The starting design is a nanobody that the model cannot place reliably on its target, the ribosome maturation factor RimM from Alkaliphilus metalliredigens. Structures and outcomes here are computed rather than measured, so every statement about binding is a prediction from a modeled interface.

Target: MKKMLKVGQIVNTHGIKGELKVTSLSDYLERFEELEWVYIQGYDEKYYIGNIKYRPTTVILSFEGYDNINIVEQFKGKYVLIDESQRRELPEDTFYKADLIGLDGYTVEEVYLGKLVDIIQAGSNEVYVFRDKETNKDILIPAVKEFIPEISLEKKRITVDPIEGMIE

Starting nanobody: QVQLQESGGGLVQAGGSLRLSCAASGSLSGLDSMGWYRQAPGKQRELVAAIYSGGSTNYANSVKGRFTISRDNAANTVYLQMNSLKPEDTAVYYCNVELDLGEEEYEIYWGQGTQVTVSS

Predicted structure:
Amino acid sequence: MKKMLKVGQIVNTHGIKGELKVTSLSDYLERFEELEWVYIQGYDEKYYIGNIKYRPTTVILSFEGYDNINIVEQFKGKYVLIDESQRRELPEDTFYKADLIGLDGYTVEEVYLGKLVDIIQAGSNEVYVFRDKETNKDILIPAVKEFIPEISLEKKRITVDPIEGMIE
Amino acid sequence: QVQLQESGGGLVQAGGSLRLSCAASGSLSGLDSMGWYRQAPGKQRELVAAIYSGGSTNYANSVKGRFTISRDNAANTVYLQMNSLKPEDTAVYYCNVELDLGEEEYEIYWGQGTQVTVSS
């Protein structure tokens, strides 16, 4: 098994010199400048990034050695992927959602809440969804520091400090 | 996790046929595609055929018209029917399963490979 991250999707060619229009699937626009190479869905080789141009809704990419439309047209519709070695180091107290899914939730008083099964957007905040398979009940905790004092990937654990009535 | 079990490889004379199968088991939530890649000695692994969750297919130009990919959804098994085999089809054939897990996550699984040898 090889874990991959989607960073874009190729939606069309651009011009005749091998440029591609890519919809960004990354958290921020300049992600592609941090990448030396990428993978293209369905192809098992590294594609080294040449030129990058930013547009309001797309990124225009070229790949070294792929310099005309005829050789890049096959990539239309494909995901642009990176592997684990290309994950950027996250800022302190920032985590990939994939690393959080499946962690065990405990209150500061060591009450088990279940496993994190989902992270959903509720207004301006993310909400952690814990599911205990014994109760089959979802417990929703806003993902803010006052309610989530600790996340430990080493311990595979999320610590929750709820206010009264948040957990029924 | 996904476990892949490949079968159907072997030695065949040029012009002959083989049928490869790959059974996928385990958690298949988010299944995006199942397919086959091949790698000849000294060459990069290349796509042979893929079938996507919506039923569409993609074939390498070198095998169009000779190979057919199909899927048994109930058994989570993908097949590659290889007809009119040529010596240049000789390679290790790998089953491939790809899961789209949402957000930004994508998982790629590979089988152990099965040898296909086409003699002249």
């Amino acid at each position: 098994m090889k874990k991959m991250l989607k960073v874009g999707q190729i939606v069309n060619t651009h011009g005749i010199k091998g440029e591609l229009k890519v919809t960004s699937l990354s958290d921020y626009l300049e992600r592609f400048e941090e990448l030396e190479w990428v993978y293209i869905q369905g192809y098992d080789e590294k594609y080294y990034i040449g030129n990058i141009k930013y547009r309001p809704t797309t990124v225009i990419l070229s790949f070294e050695g792929y310099d005309n439309i005829n050789i890049v047209e096959q990539f239309k519709g494909k995901y642009v992927l990176i592997d684990e070695s290309q994950r950027r180091e996250l800022p302190e107290d920032t985590f990939y959602k994939a690393d959080l899914i499946g962690l065990d939730g405990y209150t500061v008083e060591e009450v088990y809440l279940g496993k994190l099964v989902d992270i959903i957007q509720a207004g301006s905040n993310e909400v952690y969804v814990f599911r205990d398979k014994e109760t089959n009940k979802d417990i929703l905790i806003p993902a803010v520091k006052e309610f989530i004092p600790e996340i430990s990937l080493e311990k595979k654990r999320i610590t929750v400090d709820p206010i009264e009535g948040m957990i029924e | 996790q996904v476990q892949l079990q490949e079968s159907g490889g072997g030695l065949v004379q040029a012009g002959g046929s083989l049928r490869l199968s790959c059974a996928a088991s385990g958690s298949l939530s988010g299944l995006d595609s199942m397919g086959w890649y091949r790698q000849a000695p000294g060459k990069q692994r290349e796509l042979v055929a893929a079938i996507y969750s919506g039923g569409s297919t993609n074939y390498a130009n070198s095998v169009k018209g000779r190979f057919t990919i199909s899927r048994d959804n109930a058994a989570n098994t993908v097949y590659l029917q290889m007809n009119s085999l040529k010596p240049e089809d000789t390679a290790v054939y790998y089953c491939n399963v790809e899961l789209d897990l949402g957000e930004e996550e994508y998982e790629i699984y590979w089988g152990q490979g099965t040898q296909v040898t086409v003699s002249s």

Residues are numbered sequentially along each chain, not by an antibody scheme. Every swap is made in the binder, starting from the baseline, the best design so far.

## Trial 1: Y52L, Y106S, Y109G

Swapping Y52L in CDR2 with Y106S and Y109G in CDR3 makes the design rank worse. Aromatic rings give way to smaller residues, but neither version has a dependable pose, so contacts cannot explain the result.

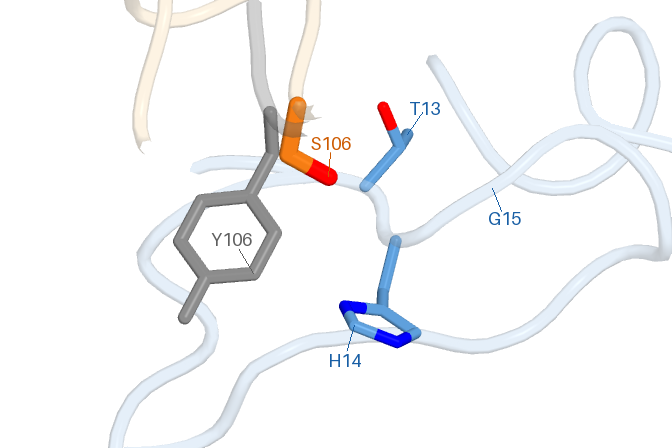
Y106S near target Thr13, His14 and Gly15, with the old binder laid onto the new pose (old side chain gray, new orange, target residues blue). Each close-up shows one of several predicted models, with close polar atoms joined by dashes; the text goes by what most predictions agree on, which may be fewer bonds.

## Trial 2: D32L, Y106F, Y109V

The predicted effect of D32L in CDR1, with Y106F and Y109V, is negative. Each swap removes a polar group, yet the more hydrophobic loops still find no settled position.

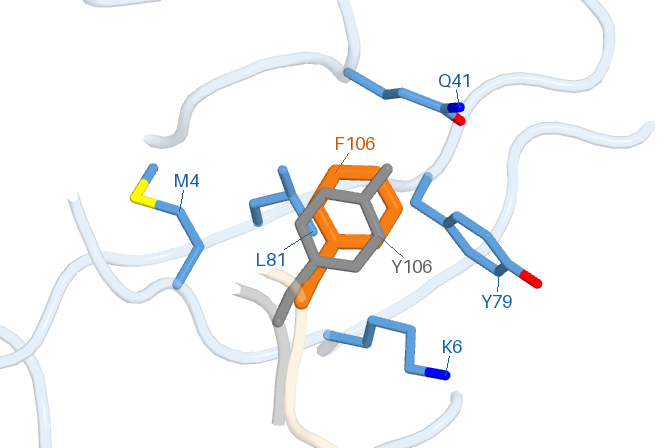
Y106F with target Met4, Lys6, Gln41, Tyr79 and Leu81.

## Trial 3: D32Y, N58D, I108L

D32Y, N58D and I108L together rank worse. A negative charge leaves CDR1, another enters CDR2, and the placement remains uncertain.

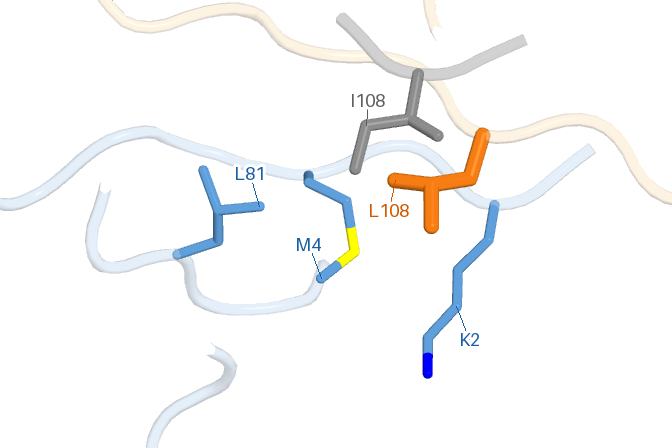
I108L with target Lys2, Met4 and Leu81.

## Trial 4: I108L

With I108L alone, the nanobody is less likely to bind, by the model. The swap only moves a branch in a CDR3 side chain, and there is no reliable interface to interpret. The starting design remains the baseline.

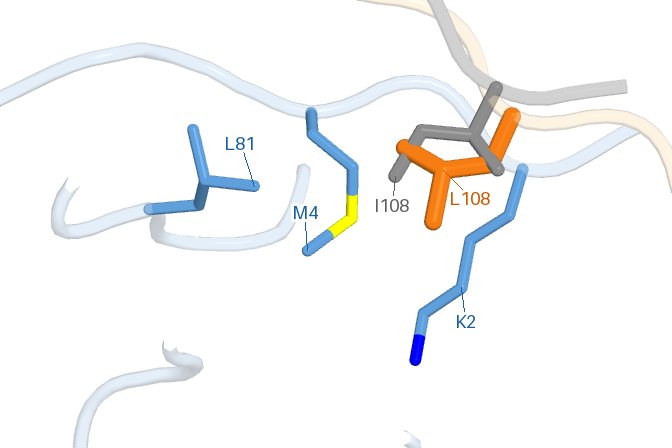
The single swap I108L beside target Lys2, Met4 and Leu81.

## Trial 5: E104F

E104F, in CDR3, ranks better and becomes the baseline. A credible pose appears, in which Phe104 rests against Ala98 in a target helix and forms a backbone-to-backbone hydrogen bond with target Lys6. Glutamate is costly to bury, so the nonpolar ring plausibly anchors the loop where the acid could not.

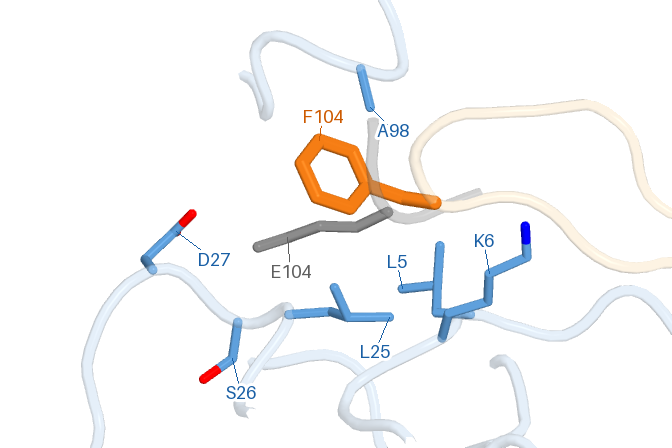
E104F with target Leu5, Lys6 and Ala98.

## Trial 6: E98Y, D100Y, Y106S

The CDR3 swaps E98Y, D100Y and Y106S rank far worse. The pose is no longer trustworthy. In the baseline, binder Glu98 only grazes the target, but Asp100 forms a salt bridge with target Lys6 and a hydrogen bond to Tyr79. Binder Tyr106 lies against target Lys6, Gln41, Tyr79 and Leu81. Losing the charge pair or that cover could be responsible, as could the added bulk at 98.

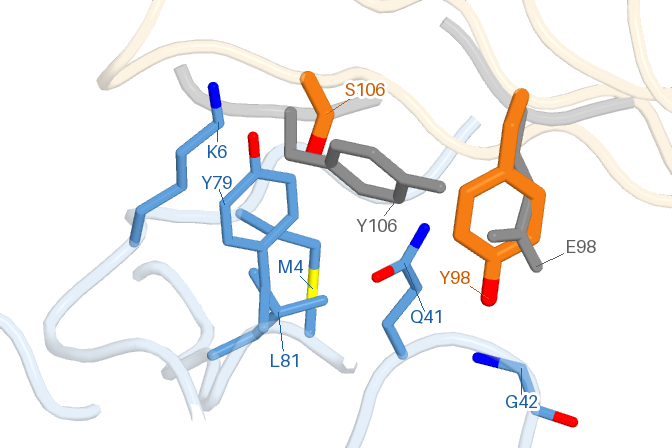
Y106S and E98Y, laid onto the earlier pose, with target Met4, Lys6, Gln41, Gly42, Tyr79 and Leu81.

## Trial 7: G102N

G102N has a positive predicted effect and is carried forward. Asn102 keeps glycine's backbone hydrogen bond to target Lys6. Nearby, binder Phe104 reaches target Ile101, while binder Glu103 comes close to the like charge of target Asp118. Asparagine is less flexible than glycine and may help by steadying the loop.

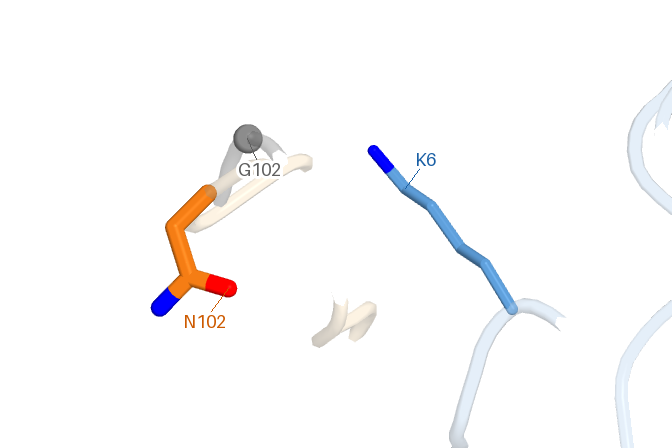
G102N beside target Lys6.

## Trial 8: Y52F

Y52F ranks worse. With or without its hydroxyl, this CDR2 ring only brushes target Lys78, so the contacts offer no explanation.

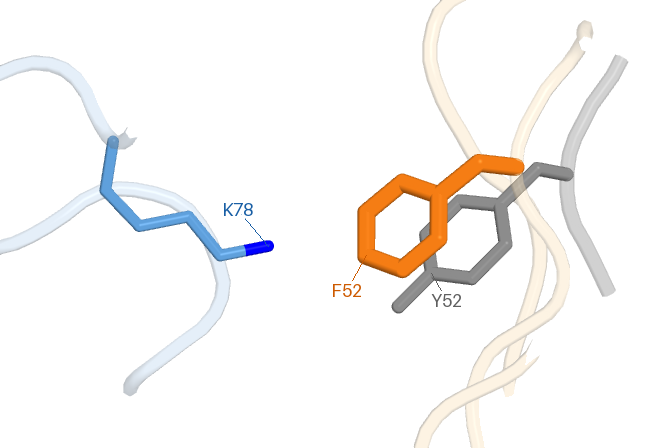
Y52F beside target Lys78.

## Trial 9: F104N, I108T, Y109T

F104N, I108T and Y109T make the design far less likely to bind, by the model. The pose becomes unreliable. Before the swaps, binder Phe104 covers target Lys97, Ala98 and Ile101, binder Ile108 meets target Met4, and binder Tyr109 meets target Met1. Small polar residues probably suit these largely nonpolar surfaces poorly, though no one swap can be blamed.

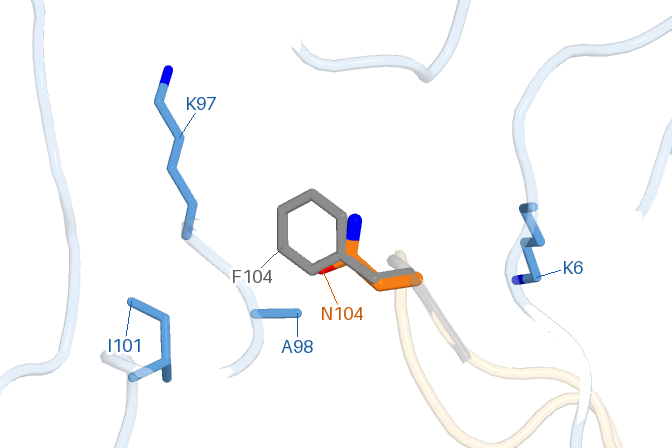
F104N with target Lys6, Lys97, Ala98 and Ile101.

## Trial 10: E103P

E103P ranks better, giving a new baseline. Glu103 holds a negative charge near target Asp118, whereas uncharged Pro103 settles against that residue. Binder Phe104 also extends its contact to target Ile119. Relief of repulsion and a stiffer loop are both plausible causes.

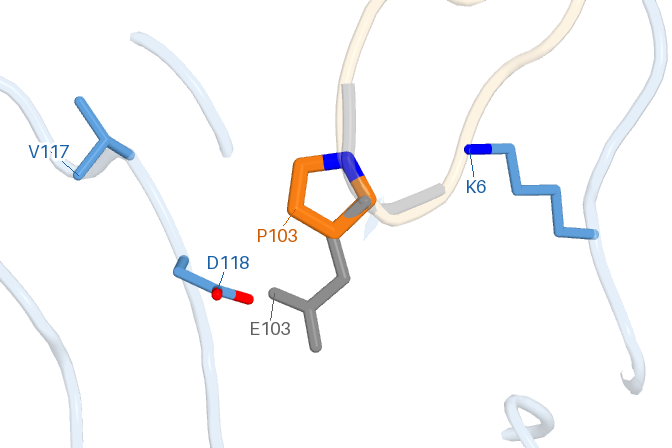
E103P with target Lys6, Val117 and Asp118.

## Trial 11: Y106L

Y106L leaves the ranking about level, and the baseline keeps tyrosine. Leu106 retains the backbone pairing with target Met4 and still touches Lys6, Gln41 and Leu81. It gives up the contact with target Tyr79 and the hydrogen bond to Gln41, which therefore appear dispensable.

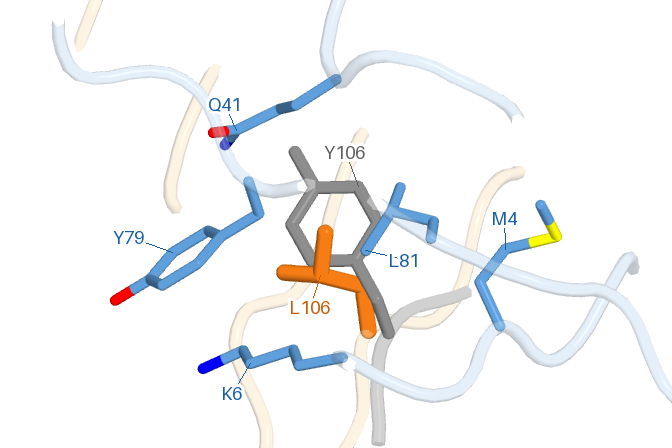
Y106L with target Met4, Lys6, Gln41, Tyr79 and Leu81.

## Trial 12: G54S, F104L, Y106L

The predicted effect of G54S, F104L and Y106L is strongly negative. Position 54, in CDR2, has no steady contact either way, and Y106L alone was neutral, so suspicion falls on Leu104. It still touches target Lys97 and Ala98 but no longer reaches Ile101 or Ile119. Binder Pro103 also leaves target Asp118, and new framework contacts do not compensate. The site seems to need a ring's reach as well as hydrophobicity, although F104L is not tested alone.

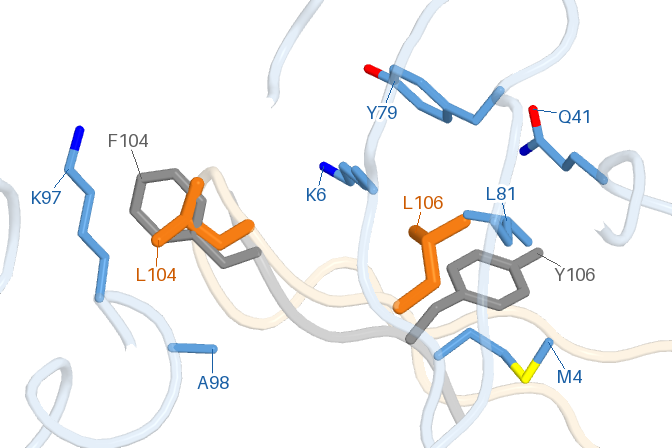
Y106L and F104L with target Met4, Lys6, Gln41, Leu81, Lys97 and Ala98.

## Trial 13: Y52F

Y52F, now on the baseline containing Pro103, again ranks worse. The ring loses its faint touch on target Lys78, while framework Tyr37 gains contact with target Gly42. These small shifts do not clearly account for the outcome.

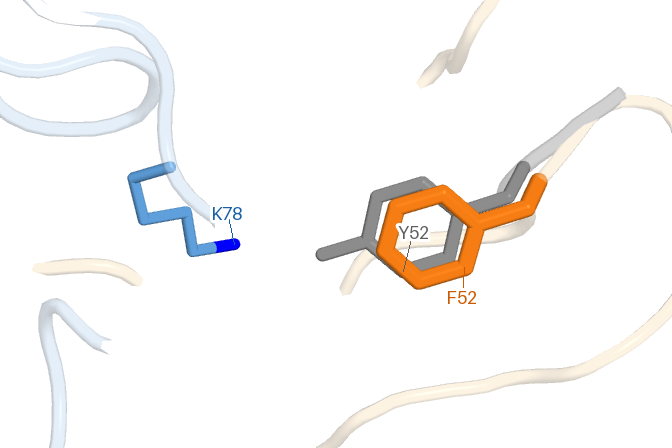
Y52F near target Lys78.

## Trial 14: I108G

By the model, I108G makes binding less likely. Gly108 preserves the backbone hydrogen bond with target Lys2 but has no side chain to lay against Met4. Lost nonpolar contact and added flexibility could both contribute.

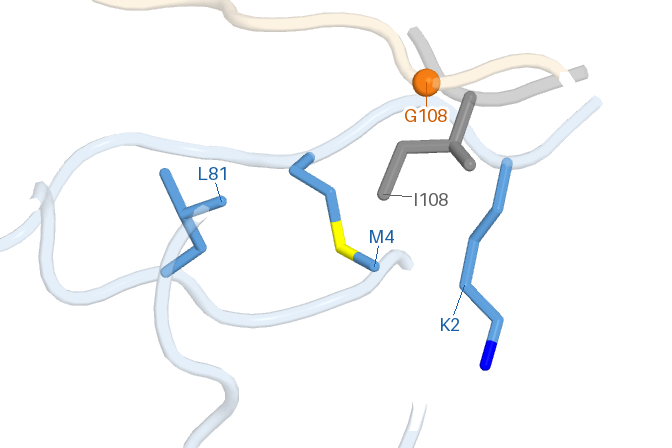
I108G with target Lys2, Met4 and Leu81.

## Trial 15: E98Q, E105A, Y106L

E98Q, E105A and Y106L rank better, and all are kept. Gln98, like the glutamate before it, skims target Gln41 and Gly42. Ala105 trades glutamate's contact with target Ala98 for Lys3 and Leu5, while Leu106 stays against Gln41 and Leu81. Binder Asn102 gains a hydrogen bond to the backbone of target Ala98, and binder Pro103 gains a backbone hydrogen bond to target Lys6 and contact with Ile101. Shedding the acids may let the loop sit closer, but the credit cannot be divided.

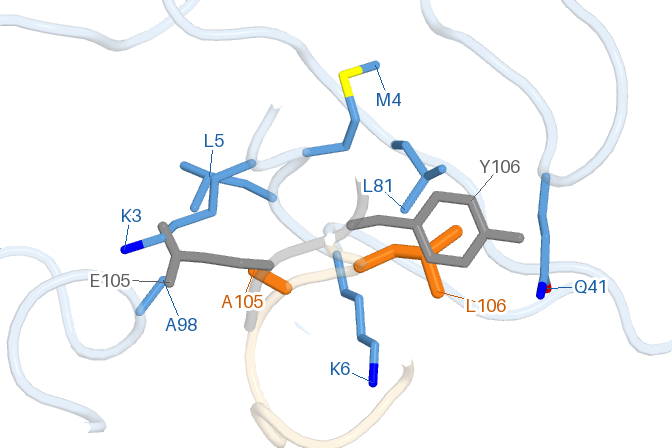
Y106L and E105A with target Lys3, Met4, Leu5, Gln41, Leu81 and Ala98.

## Trial 16: Y52F, G54S, I108L

For Y52F, G54S and I108L together, the predicted effect is positive, and this design becomes the baseline. Phe52 now lies against target Gly42, Tyr43 and Lys78. Leu108 keeps isoleucine's contacts and adds target Asp44, while Ser54 makes no steady contact. Binder Leu47 and Ala50 close around target Tyr43, and binder Tyr37 moves its hydrogen bond from the backbone of target Gly42 to that of Asp44.

The gain plausibly comes from a broader grip on this target loop. Y52F and I108L each ranked worse alone on earlier baselines, so their value seems to depend on the surrounding sequence.

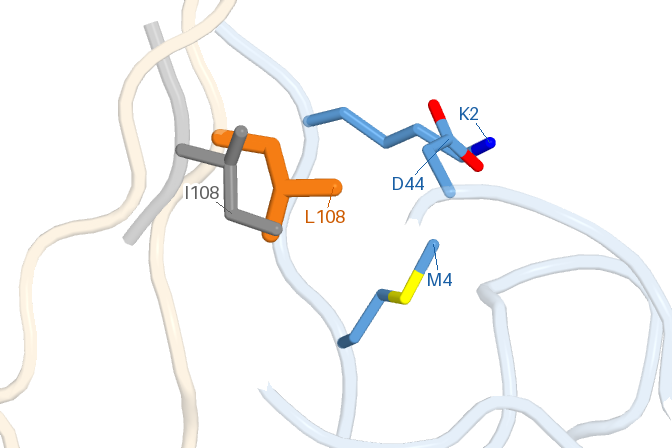
I108L with target Lys2, Met4 and Asp44.

## Trial 17: P103L

P103L ranks far worse and is not kept. Leu103 only grazes target Lys6 and Asp118, losing proline's backbone hydrogen bond to Lys6 and its contact with Ile101. Binder Asn102 also loses its bond to target Ala98. Since leucine is uncharged too, proline probably contributes loop shape as well as freedom from repulsion.

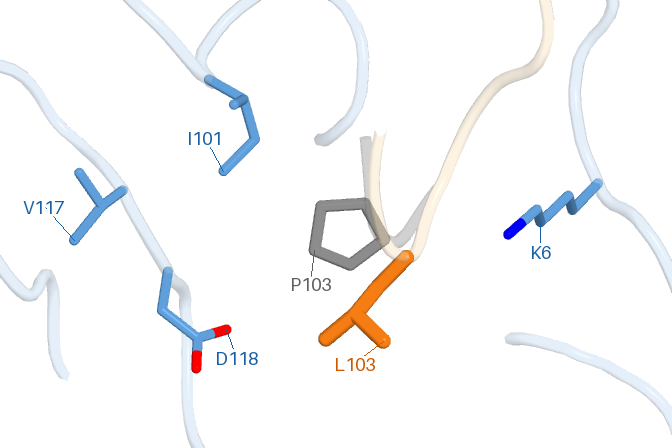
P103L with target Lys6, Ile101, Val117 and Asp118.

## The final design

The best design is that of trial 16, which ranks far better than the start and has a confidently predicted interface. It carries Y52F, G54S, E98Q, G102N, E103P, E104F, E105A, Y106L and I108L.

Final nanobody: QVQLQESGGGLVQAGGSLRLSCAASGSLSGLDSMGWYRQAPGKQRELVAAIFSSGSTNYANSVKGRFTISRDNAANTVYLQMNSLKPEDTAVYYCNVQLDLNPFALELYWGQGTQVTVSS

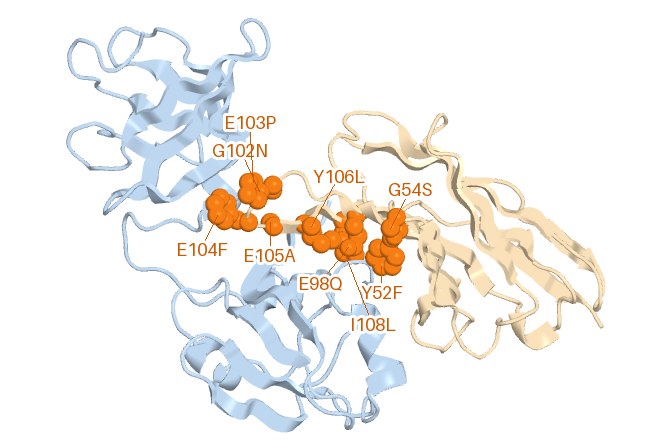
The final complex, with the target pale blue, the binder pale orange and side chains that differ from the start as orange spheres.

## What the target wants

The predictions favor a CDR3 that runs along the target's first strand, with binder positions 104, 106 and 108 pairing backbone to backbone with target Lys6, Met4 and Lys2. They favor phenylalanine at 104 to span target Lys97, Ala98, Ile101 and Ile119, supported by asparagine at 102 and proline at 103. Position 106 accepts tyrosine or leucine, and 108 prefers an aliphatic side chain over target Met4.

Binder Asp100 supplies a salt bridge to target Lys6, though its contribution is never isolated. Uncharged residues at 98 and 105 are favored as part of a group. A second patch surrounds target Tyr43 with binder Leu47, Ala50, Phe52 and Asn58, while framework Tyr37 and Trp110 hydrogen-bond to target Asp44.

The predictions disfavor an acid or leucine at 103, glutamate at 104 and glycine at 108. Leucine or asparagine at 104 and serine at 106 also look best avoided, although they are tried only alongside other swaps.